User: The target is the FeS cluster biogenesis domain-containing protein, from Bacteria.
Target sequence: MSIEGQITAIEVTPEASMKLRELTADDPKRAVLRLYVAGRSCCSYFYGLAFDEKADDADAISEVAGLRVAIDPQSRPYCDGAKIEWVDGPEGTGFLVRNPSMSGTCGCSG
Starting nanobody, numbered sequentially like the target: QVQLVESGGRLVQTGGSLRLSCAASGDTFRTYAMGWFRQAPGKEREFVAAIDWYRGSTYYADSVAGRFTISRDNAKNTVALQMNSLKPEDTAIYYCAAGLMVRNQLLALYWGQGTQVTVSS

Backbone model:
């Protein structure tokens, strides 16, 4: 849907969407979900989530699963194909962002 | 659940220094910002510090600004709080927290069990 500043295709699972919309709580300070690259390891990129009240002028915007997702220009090249999930398993419960096209094989060139 | 385990709390003298550490585990913690809160006896839990990876900024409560430094080691999945120039008023249980940044505040979703810091006169 969003084409501002290039196509960035992201996916949010139904469970993740429901949880994120619940946390938004109709609070205007949380009107935008920010997806960003928080860091890098030798194996993959780390992605983070945050809330914002609005997107910045240079952000890419993706309207997905009832969420307005903003991606800053520096993070955008690494976010195409990213998937925001809610997981609930023995190693943890919570939001997880994966991007198979950017992760490569774990094992650092393996 | 995200698991957060604090360490490093102990008794120190006024004017002393102490470093707290928080280890995060579980597959989901990488998504979250991290920070510290504290609770003194008879008081509400209060914000101490958070690190906002998106903006590359750190945020501190006024009462600790200039004395405390928060840092994060992405490779080790740990967050540290360096506490300098400690005062008796800093006595509290210190809690590691993980959650989502909302501007310059941390919406804490997960908590550690706490580590006691006691600053003697």
């Amino acid at each position: 849907m969003s084409i501002e500043g290039q196509i960035t295709a992201i996916e949010v699972t139904p469970e993740a969407s429901m949880k994120l919309r619940e946390l938004t709580a109709d609070d205007p300070k949380r009107a935008v979900l920010r997806l960003y690259v928080a860091g890098r390891s030798c194996c993959s990129y780390f992605y983070g989530l945050a809330f914002d009240e609005k997107a910045d002028d240079a952000d890419a915007i993706s309207e997905v699963a009832g969420l307005r997702v903003a991606i800053d220009p520096q993070s955008r090249p690494y976010c195409d194909g990213a998937k925001i999930e809610w997981v609930d398993g023995p190693e943890g419960t919570g939001f997880l962002v994966r991007n198979p096209s950017m992760s490569g094989t774990c094992g650092c060139s393996g | 659940q995200v698991q957060l385990v604090e360490s490093g709390g102990r008794l120190v003298q006024t004017g002393g220094s102490l470093r707290l550490s928080c280890a995060a585990s579980g597959d989901t913690f990488r998504t979250y910002a991290m920070g510290w809160f504290r609770q003194a006896p008879g008081k509400e839990r209060e914000f101490v510090a958070a690190i906002d990876w998106y903006r590359g900024s750190t945020y501190y409560a006024d009462s600790v600004a200039g004395r405390f430094t928060i840092s994060r080691d992405n490779a080790k999945n740990t967050v540290a709080l360096q506490m300098n120039s400690l005062k008796p008023e800093d006595t509290a249980i210190y809690y590691c927290a993980a959650g989502l940044m909302v501007r310059n505040q941390l919406l804490a979703l997960y908590w550690g069990q706490g580590t006691q810091v006691t600053v003697s006169s």
All structures and binding outcomes here are computed predictions; none has been measured. First, R30I/T31L in CDR1 with Y110W in CDR3: is predicted binding tighter, looser or the same?

Model: Looser, by a wide predicted margin. In the starting design, R30 lies against the target's F46. T31 shares a backbone-backbone hydrogen bond with L49, touches L49 and F95, and its side chain bonds to the backbone of F95. The Y110 side chain bonds to the backbone of T93. With all three replaced, the model finds no placement it can trust, so the contacts can't say which mutation does the harm. The starting design remains the best design so far.

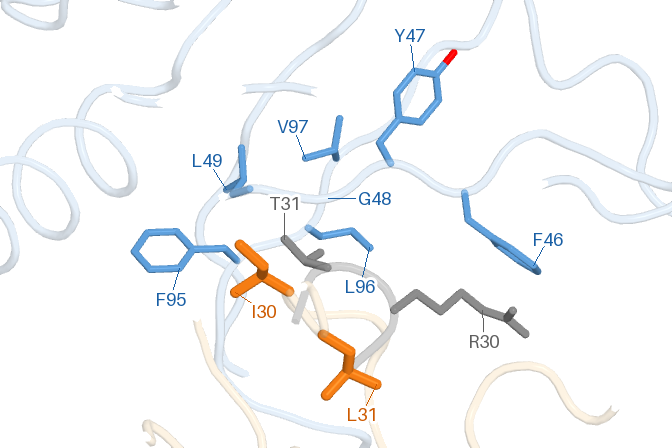
Close-up of R30I/T31L laid onto the earlier design's pose, with old side chains gray, new ones orange and target residues F46, Y47, G48, L49, F95, L96 and V97 blue. These views use one predicted model apiece and draw its polar contacts as dashes; the description keeps to bonds found in a majority of the models.

User: Next, T31I in CDR1 with R103K in CDR3. In what direction, if any, does that move predicted binding?

Model: Sharply downward, according to the predictions. I31 loses T31's hydrogen bonds and its contacts with L49 and F95, and now rests only on G48. K103 keeps the salt bridge with the target's E53 but no longer touches K29. Nearby, T28 gives up its bond to the T93 backbone and its contacts with G94 and F95. The missing backbone bond to L49 probably matters, though the two mutations can't be separated. The best design so far is unchanged.

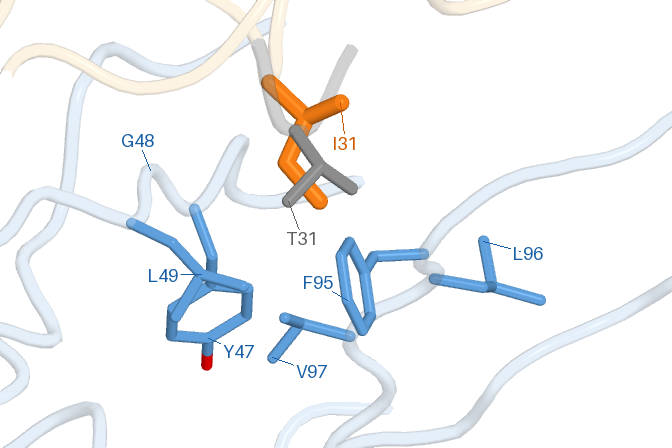
Close-up of T31I, with target residues Y47, G48, L49, F95, L96 and V97.

User: Now T31I again, this time with V102A and N104D in CDR3. Is it correct to say this variant outperforms the best design so far?

Model: Correct; it is predicted to bind better. Here I31 keeps the backbone bond to L49 and touches L49, F95 and L96. A102 meets R30 and F51, where V102 met K29 and F51. D104 makes slight contact with K29; N104 had no steady partner. Elsewhere, the binder's R55 adds a salt bridge with D56, L100 reaches F95 and Q105 bonds to R30, while T28 loses the same contacts as before. A plausible reason is that greasy isoleucine suits F95 and L96, but the three mutations share the credit. All three are carried forward.

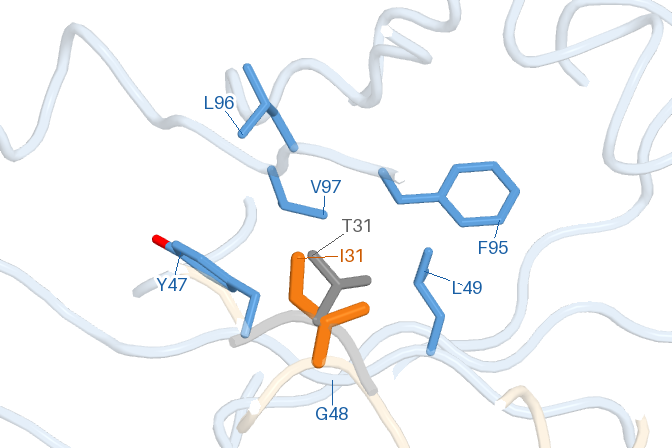
Close-up of T31I, with target residues Y47, G48, L49, F95, L96 and V97.

User: On that new best, what would you expect from W53S in CDR2 with M101V/A102V in CDR3?

Model: Expect much weaker binding, on these predictions. W53 lies against Y36, whereas S53 only grazes Y36 and A38. V101 keeps the backbone-backbone bond to F51, and V102 touches K29 as well as R30 and F51. L109 also gains L23. The costly change may be at R55, which wasn't mutated but loses its salt bridges with D52 and D56: opposite charges no longer pair. Which mutation causes that is unclear. The best design so far stays as it was.

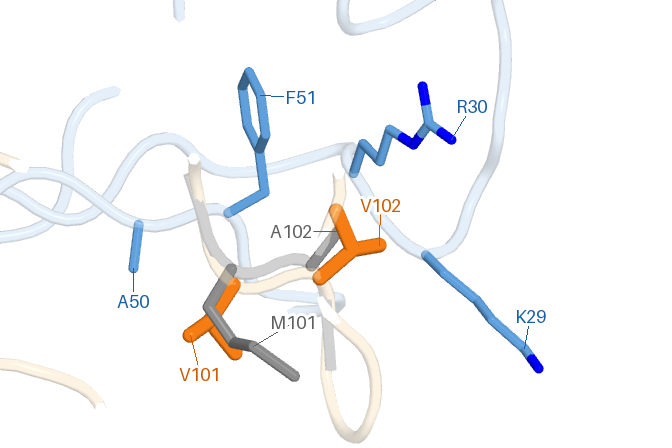
Close-up of M101V/A102V, with target residues K29, R30, A50 and F51.

User: Could T28S/R30Y, both in CDR1, weaken the predicted interaction?

Model: Unlikely; the pair is predicted to strengthen it. T28 has only light contact with F95 and L96, while the S28 side chain forms a hydrogen bond to the backbone of F95. At position 30, arginine and tyrosine both lie against F46. Tyrosine's aromatic ring may suit that aromatic neighbor better than arginine's charged chain, but the two mutations arrive together. Both are carried forward.

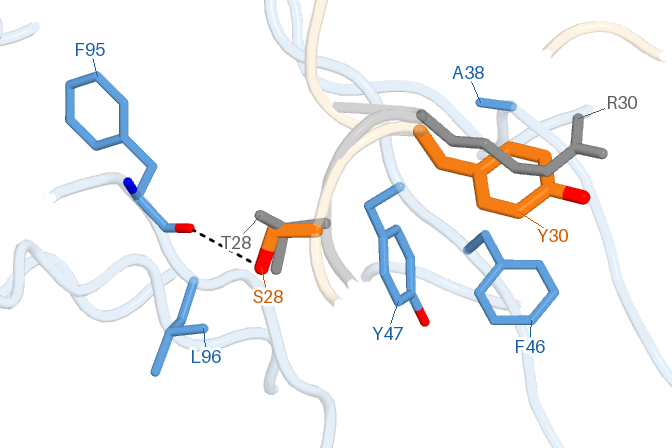
Close-up of T28S/R30Y, with target residues A38, F46, Y47, F95 and L96.

User: Y30R/I31T/D104N puts the starting residues back at three positions. Tighter, looser, or the same?

Model: Looser, and by a large predicted margin. R30 still touches F46, and position 104 has no steady contact either way. The visible change is at 31: isoleucine touches L49, F95, L96 and V97, while threonine keeps only L49. T31 does retain the backbone bond to L49, and its side chain adds one to the backbone of Y47. Threonine is smaller and more polar, so it probably fills this greasy patch less well. The best design so far stands.

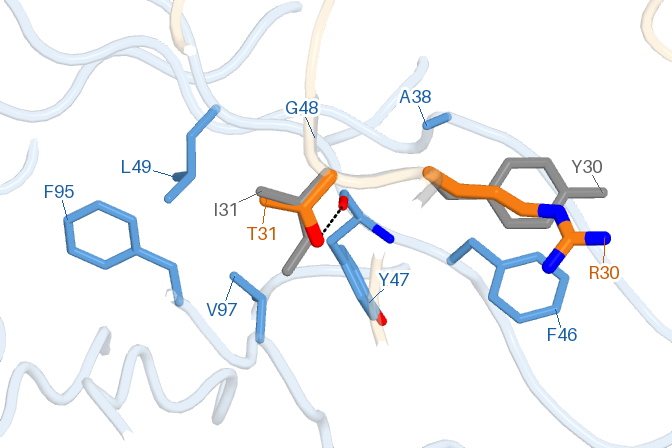
Close-up of Y30R/I31T, with target residues A38, F46, Y47, G48, L49, F95 and V97.

User: Y30K in CDR1, Y54W in CDR2 and L107V in CDR3: which way does predicted binding go?

Model: Downward, strongly, in the predictions. K30 still meets F46. W54 keeps Y54's contacts with R34, Y36 and D72 but loses the hydrogen bond to R34, perhaps because tryptophan lacks tyrosine's hydroxyl. V107 touches L23 and R30, where L107 touched R30 and F51. I31 also loses V97 and Q105 its bond to R30, though L109 gains L23. No single mutation can be blamed, and the best design so far is kept.

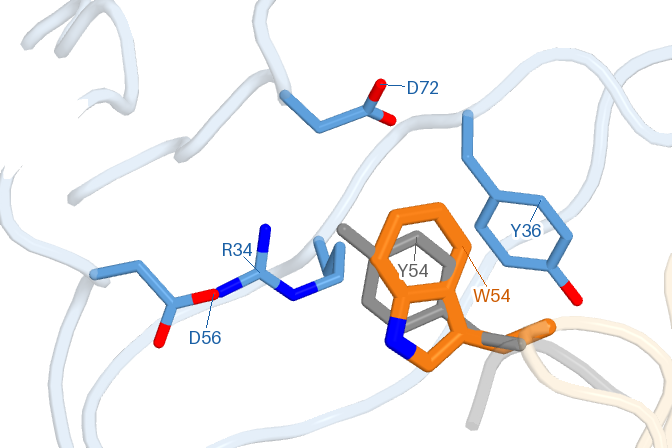
Close-up of Y54W, with target residues R34, Y36, D56 and D72.

User: Is it correct to say that Y54M/R55F in CDR2 plus A102S in CDR3 outperforms the best design so far?

Model: Incorrect; it is predicted to underperform, clearly though not drastically. R55 forms salt bridges with D52 and D56, and F55 finds no steady contact at all. M54 keeps Y36 and D72 but loses R34, including the hydrogen bond. S102 touches R30 but not F51, while Y110 gains contact with T93. The likeliest loss is charge: phenylalanine can't pair with two acids. The best design so far doesn't change.

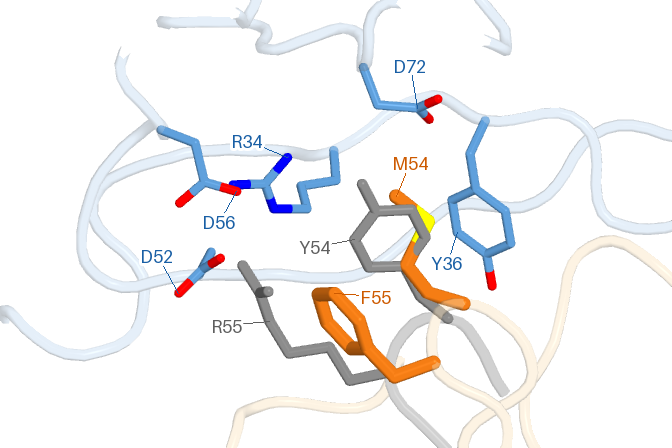
Close-up of Y54M/R55F, with target residues R34, Y36, D52, D56 and D72.

User: What would you expect from Y32N in CDR1, Y54T in CDR2 and M101T in CDR3?

Model: Expect far weaker binding, by prediction. Y32 lies on F95, with its side chain bonded to that residue's backbone. Y54 touches R34, Y36 and D72 and bonds to R34; M101 shares a backbone-backbone bond with F51. The model can't place the new residues reliably. Replacing two aromatic rings with small polar side chains probably gives up contact surface, but the separate effects are unknown. The best design so far holds.

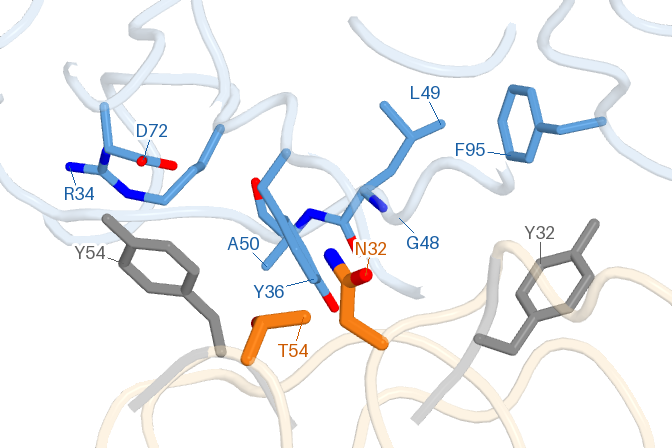
Close-up of Y32N/Y54T laid onto the earlier design's pose, with target residues R34, Y36, G48, L49, A50, D72 and F95.

User: Could I31F in CDR1 with M101F/L109Y in CDR3 weaken the interaction?

Model: Yes, it likely weakens it a great deal. The predicted pose shifts. I31 had its backbone bond to L49 and contacts with L49, F95, L96 and V97; F31 merely skims F46, Y47 and G48. F101 keeps the backbone bond to F51, and Y109 holds F95 while adding G94. Phenylalanine may simply be too bulky for isoleucine's place, though the other two mutations could also drive the shift. The best design so far is retained.

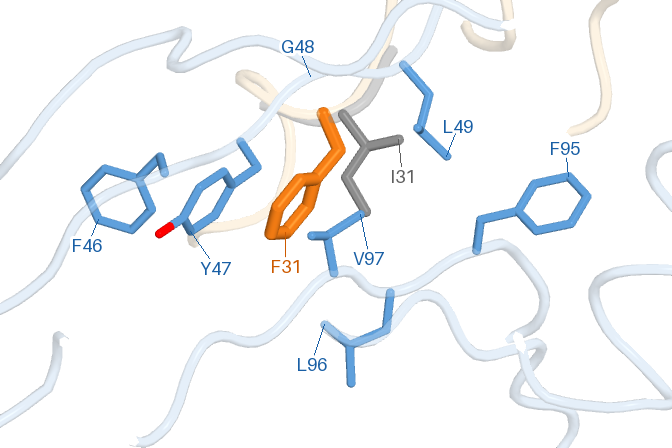
Close-up of I31F, with target residues F46, Y47, G48, L49, F95, L96 and V97.

User: G56D in CDR2 with M101V/R103F in CDR3: tighter, looser, or the same?

Model: Looser, with a large predicted drop. Position 56 has no steady contact before or after, and V101 keeps the backbone bond to F51. R103 forms a salt bridge with E53, but F103 lies against K29 instead. Losing a positive charge beside an acid is a reasonable suspect, though it's not isolated from the other two mutations. The best design so far stays put.

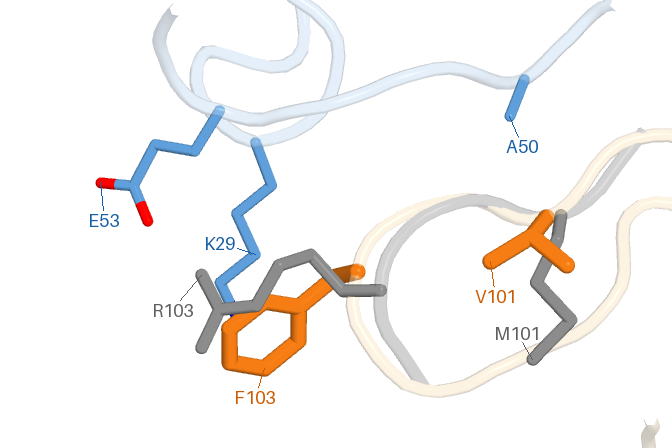
Close-up of M101V/R103F, with target residues K29, A50 and E53.

User: In what direction does W53R in CDR2 with R103K/Y110L in CDR3 move predicted binding?

Model: Upward, the predictions say. R53 rests more fully on Y36 than W53, which only grazed it. The other two sites seem to lose something: K103 lightly touches F51 and E53 in place of the salt bridge, and L110 brushes T93 without Y110's bond to its backbone. Yet Y30 gains G39, I31 adds a backbone-backbone bond with Y47, and Y54 bonds to D72. Those gains may outweigh the losses, but the contacts don't divide the credit. All three mutations are carried forward.

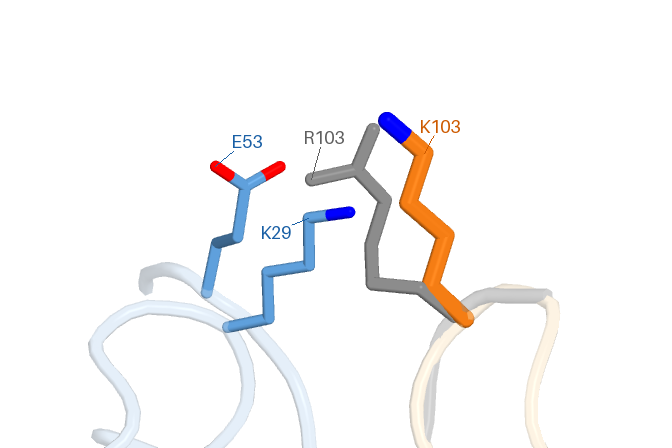
Close-up of R103K, with target residues K29 and E53.

User: From there, does R53S in CDR2 with L109M in CDR3 outperform the best design so far?

Model: No, that would be incorrect; it is predicted to be plainly worse. S53 swaps R53's packing against Y36 for a hydrogen bond to the same residue. M109 touches K19, L23, W86 and F95, more than L109's L23 and F95. Y54, however, loses its bond to D72. That loss may contribute, but the contacts don't fully explain the result. The best design so far remains.

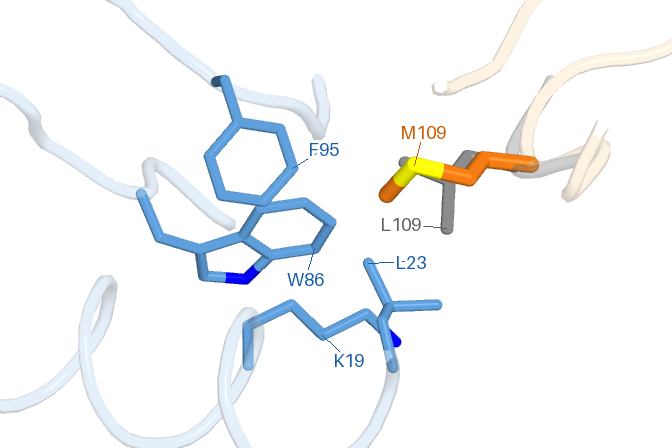
Close-up of L109M, with target residues K19, L23, W86 and F95.

User: What would you expect from I31Y in CDR1 with L107R/L109I in CDR3?

Model: Expect much weaker binding, as modelled. I31 has backbone bonds to Y47 and L49 and sits among L49, F95, L96 and V97. L107 touches R30 and F51; L109 touches L23 and F95. None of the replacements gets a reliable placement. R107 would bring a positive charge toward the target's own R30, a likely source of repulsion, but the other mutations may matter as much. The best design so far is unaltered.

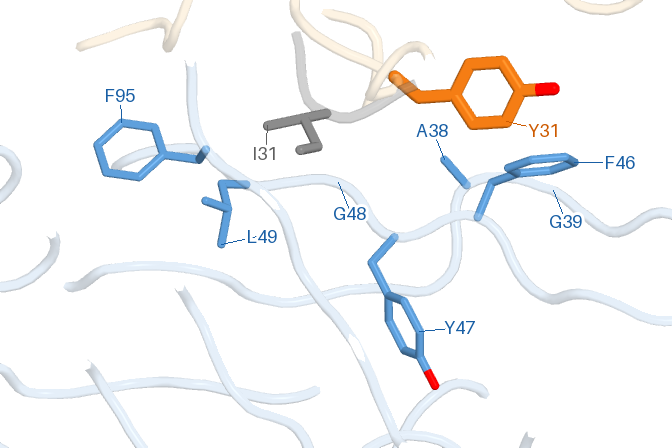
Close-up of I31Y, with target residues A38, G39, F46, Y47, G48, L49 and F95.

User: Could S28L/I31W in CDR1 with Q105Y in CDR3 weaken the interaction?

Model: Yes, severely, by prediction. W31 loses both backbone bonds and all of I31's contacts, touching only F46. L28 drops S28's light contact with F95 and L96, and Y105 grazes R30 where Q105 bonds to it. Y30 also loses A38 and G39, and L109 loses L23. R53's new bond to the backbone of A38 doesn't rescue the design. Tryptophan is probably too large for position 31. The best design so far carries on.

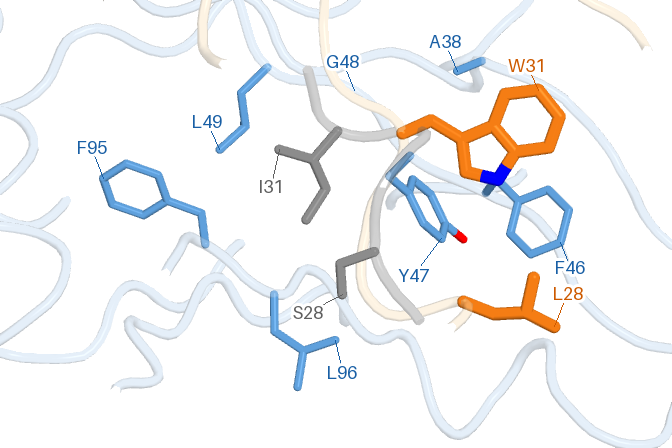
Close-up of S28L/I31W, with target residues A38, F46, Y47, G48, L49, F95 and L96.

User: Y30R in CDR1, R55G in CDR2 and A102V in CDR3: tighter, looser, or the same?

Model: Looser, by a wide margin in the predictions. Y30 covers A38, G39 and F46, R55 pairs with D52 and D56, and A102 touches R30 and F51. The model offers no dependable placement for the new residues. Glycine has no charge to offer the two acids, a probable cost, but its share can't be isolated. The best design so far is not displaced.

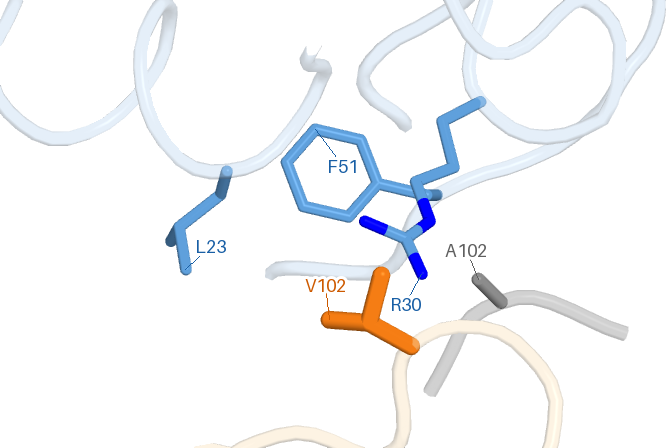
Close-up of A102V, with target residues L23, R30 and F51.

User: Which way does Y30F in CDR1, Y54E in CDR2 and L107F in CDR3 move predicted binding?

Model: Far downward, as predicted. Y30 lies on A38, G39 and F46; Y54 touches R34, Y36 and D72 and bonds to D72; L107 meets R30 and F51. Again, the replacements have no trustworthy placement. E54 could put a negative charge near acidic D72, which would tend to repel, although the basic R34 is also nearby. Y30F can't be judged alone. The best design so far is still in place.

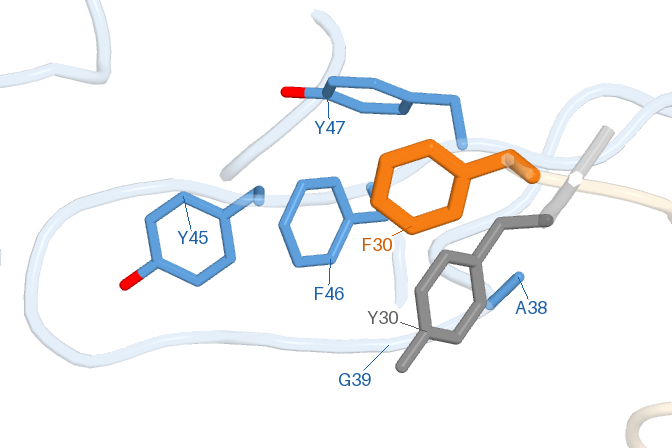
Close-up of Y30F laid onto the earlier design's pose, with target residues A38, G39, Y45, F46 and Y47.

User: Is it correct that Y30E in CDR1 with A102L in CDR3 outperforms the best design so far?

Model: Incorrect; it is predicted to be worse, by a clear but not huge step. E30 keeps F46 but loses A38 and G39. L102 holds F51 and trades R30 for D52. Around them, Q105 loses its bond to R30, L100 exchanges F95 for L23, L107 exchanges R30 for L23, and L109 gains W86. A charged glutamate probably suits the surface around F46 less well than tyrosine's ring. The best design so far stays.

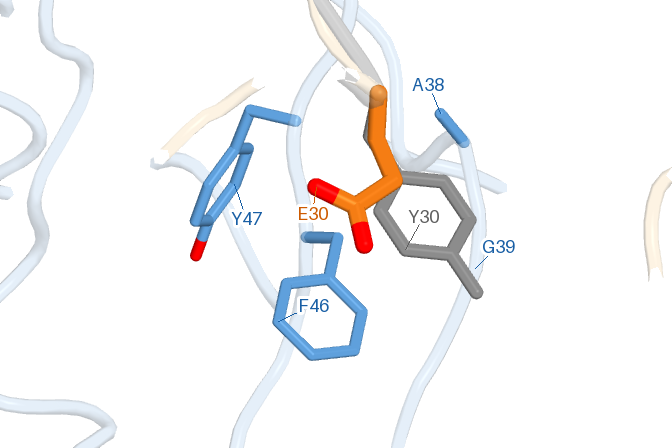
Close-up of Y30E, with target residues A38, G39, F46 and Y47.

User: And Y30V in CDR1, R55G in CDR2 and L109I in CDR3: what would you expect?

Model: Expect far weaker binding, by prediction. The pose shifts, leaving V30 and G55 without steady contacts. I109 keeps L23 and F95 and adds W86; F29 gains L96, and Y54 gains A38 and F46. Against that, I31 loses both backbone bonds and Q1 loses G92. Removing R55's charge probably hurts, though Y30V may share the blame. The best design so far is unchanged.

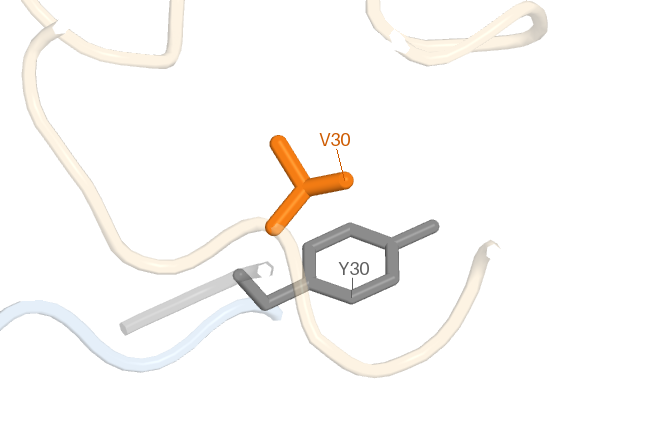
Close-up of Y30V, with the old binder laid onto the new pose and no target residue close enough to be drawn.

User: Which design is the overall best?

Model: The one created by W53R/R103K/Y110L. Relative to the start it carries T28S, R30Y, T31I, W53R, V102A, R103K, N104D and Y110L, and it is predicted to bind far better.
Final sequence: QVQLVESGGRLVQTGGSLRLSCAASGDSFYIYAMGWFRQAPGKEREFVAAIDRYRGSTYYADSVAGRFTISRDNAKNTVALQMNSLKPEDTAIYYCAAGLMAKDQLLALLWGQGTQVTVSS

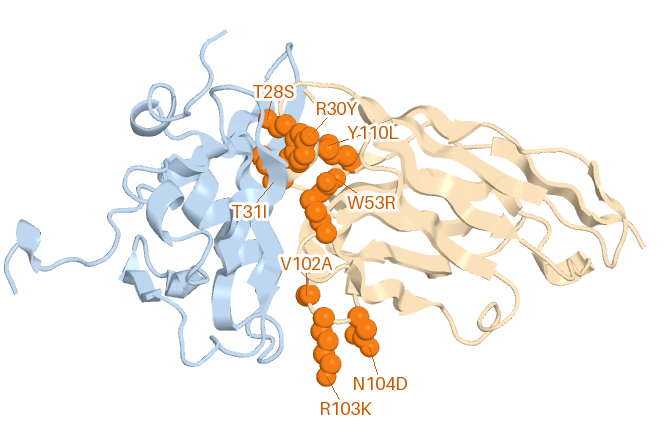
The whole final complex, target pale blue and binder pale orange, with side chains that differ from the start as orange spheres.

User: So what does this target want from a binder?

Model: The predictions favor a greasy center flanked by aromatic and charged contacts. At position 31, isoleucine sits among L49, F95, L96 and V97 while its backbone bonds to Y47 and L49. Designs with leucine, phenylalanine, tyrosine or tryptophan there all fall, as does the return to threonine. Even isoleucine fails in one combination, so its surroundings matter.

Tyrosine is favored at 30, against A38, G39 and F46, and at 54, beside R34, Y36 and D72. Keep Y32 on F95 too. R55 should stay positive to face D52 and D56; every design that replaces it loses.

In CDR3, small A102 fits beside R30 and F51, while valine, serine and leucine appear only in losing designs. Keep leucine at 107 and 109, and L100, which is never varied. M101 is also best left alone: its backbone bond to F51 survives some swaps, but those designs still fall. Q105 is worth keeping for its bond to R30.

R53 and K103 belong to the best design, though their separate value is unknown. Avoid bulky aromatics at 31, lost charge at 55, and added positive charge near the target's R30. Every design combines at least two mutations, so these are leanings, not isolated effects.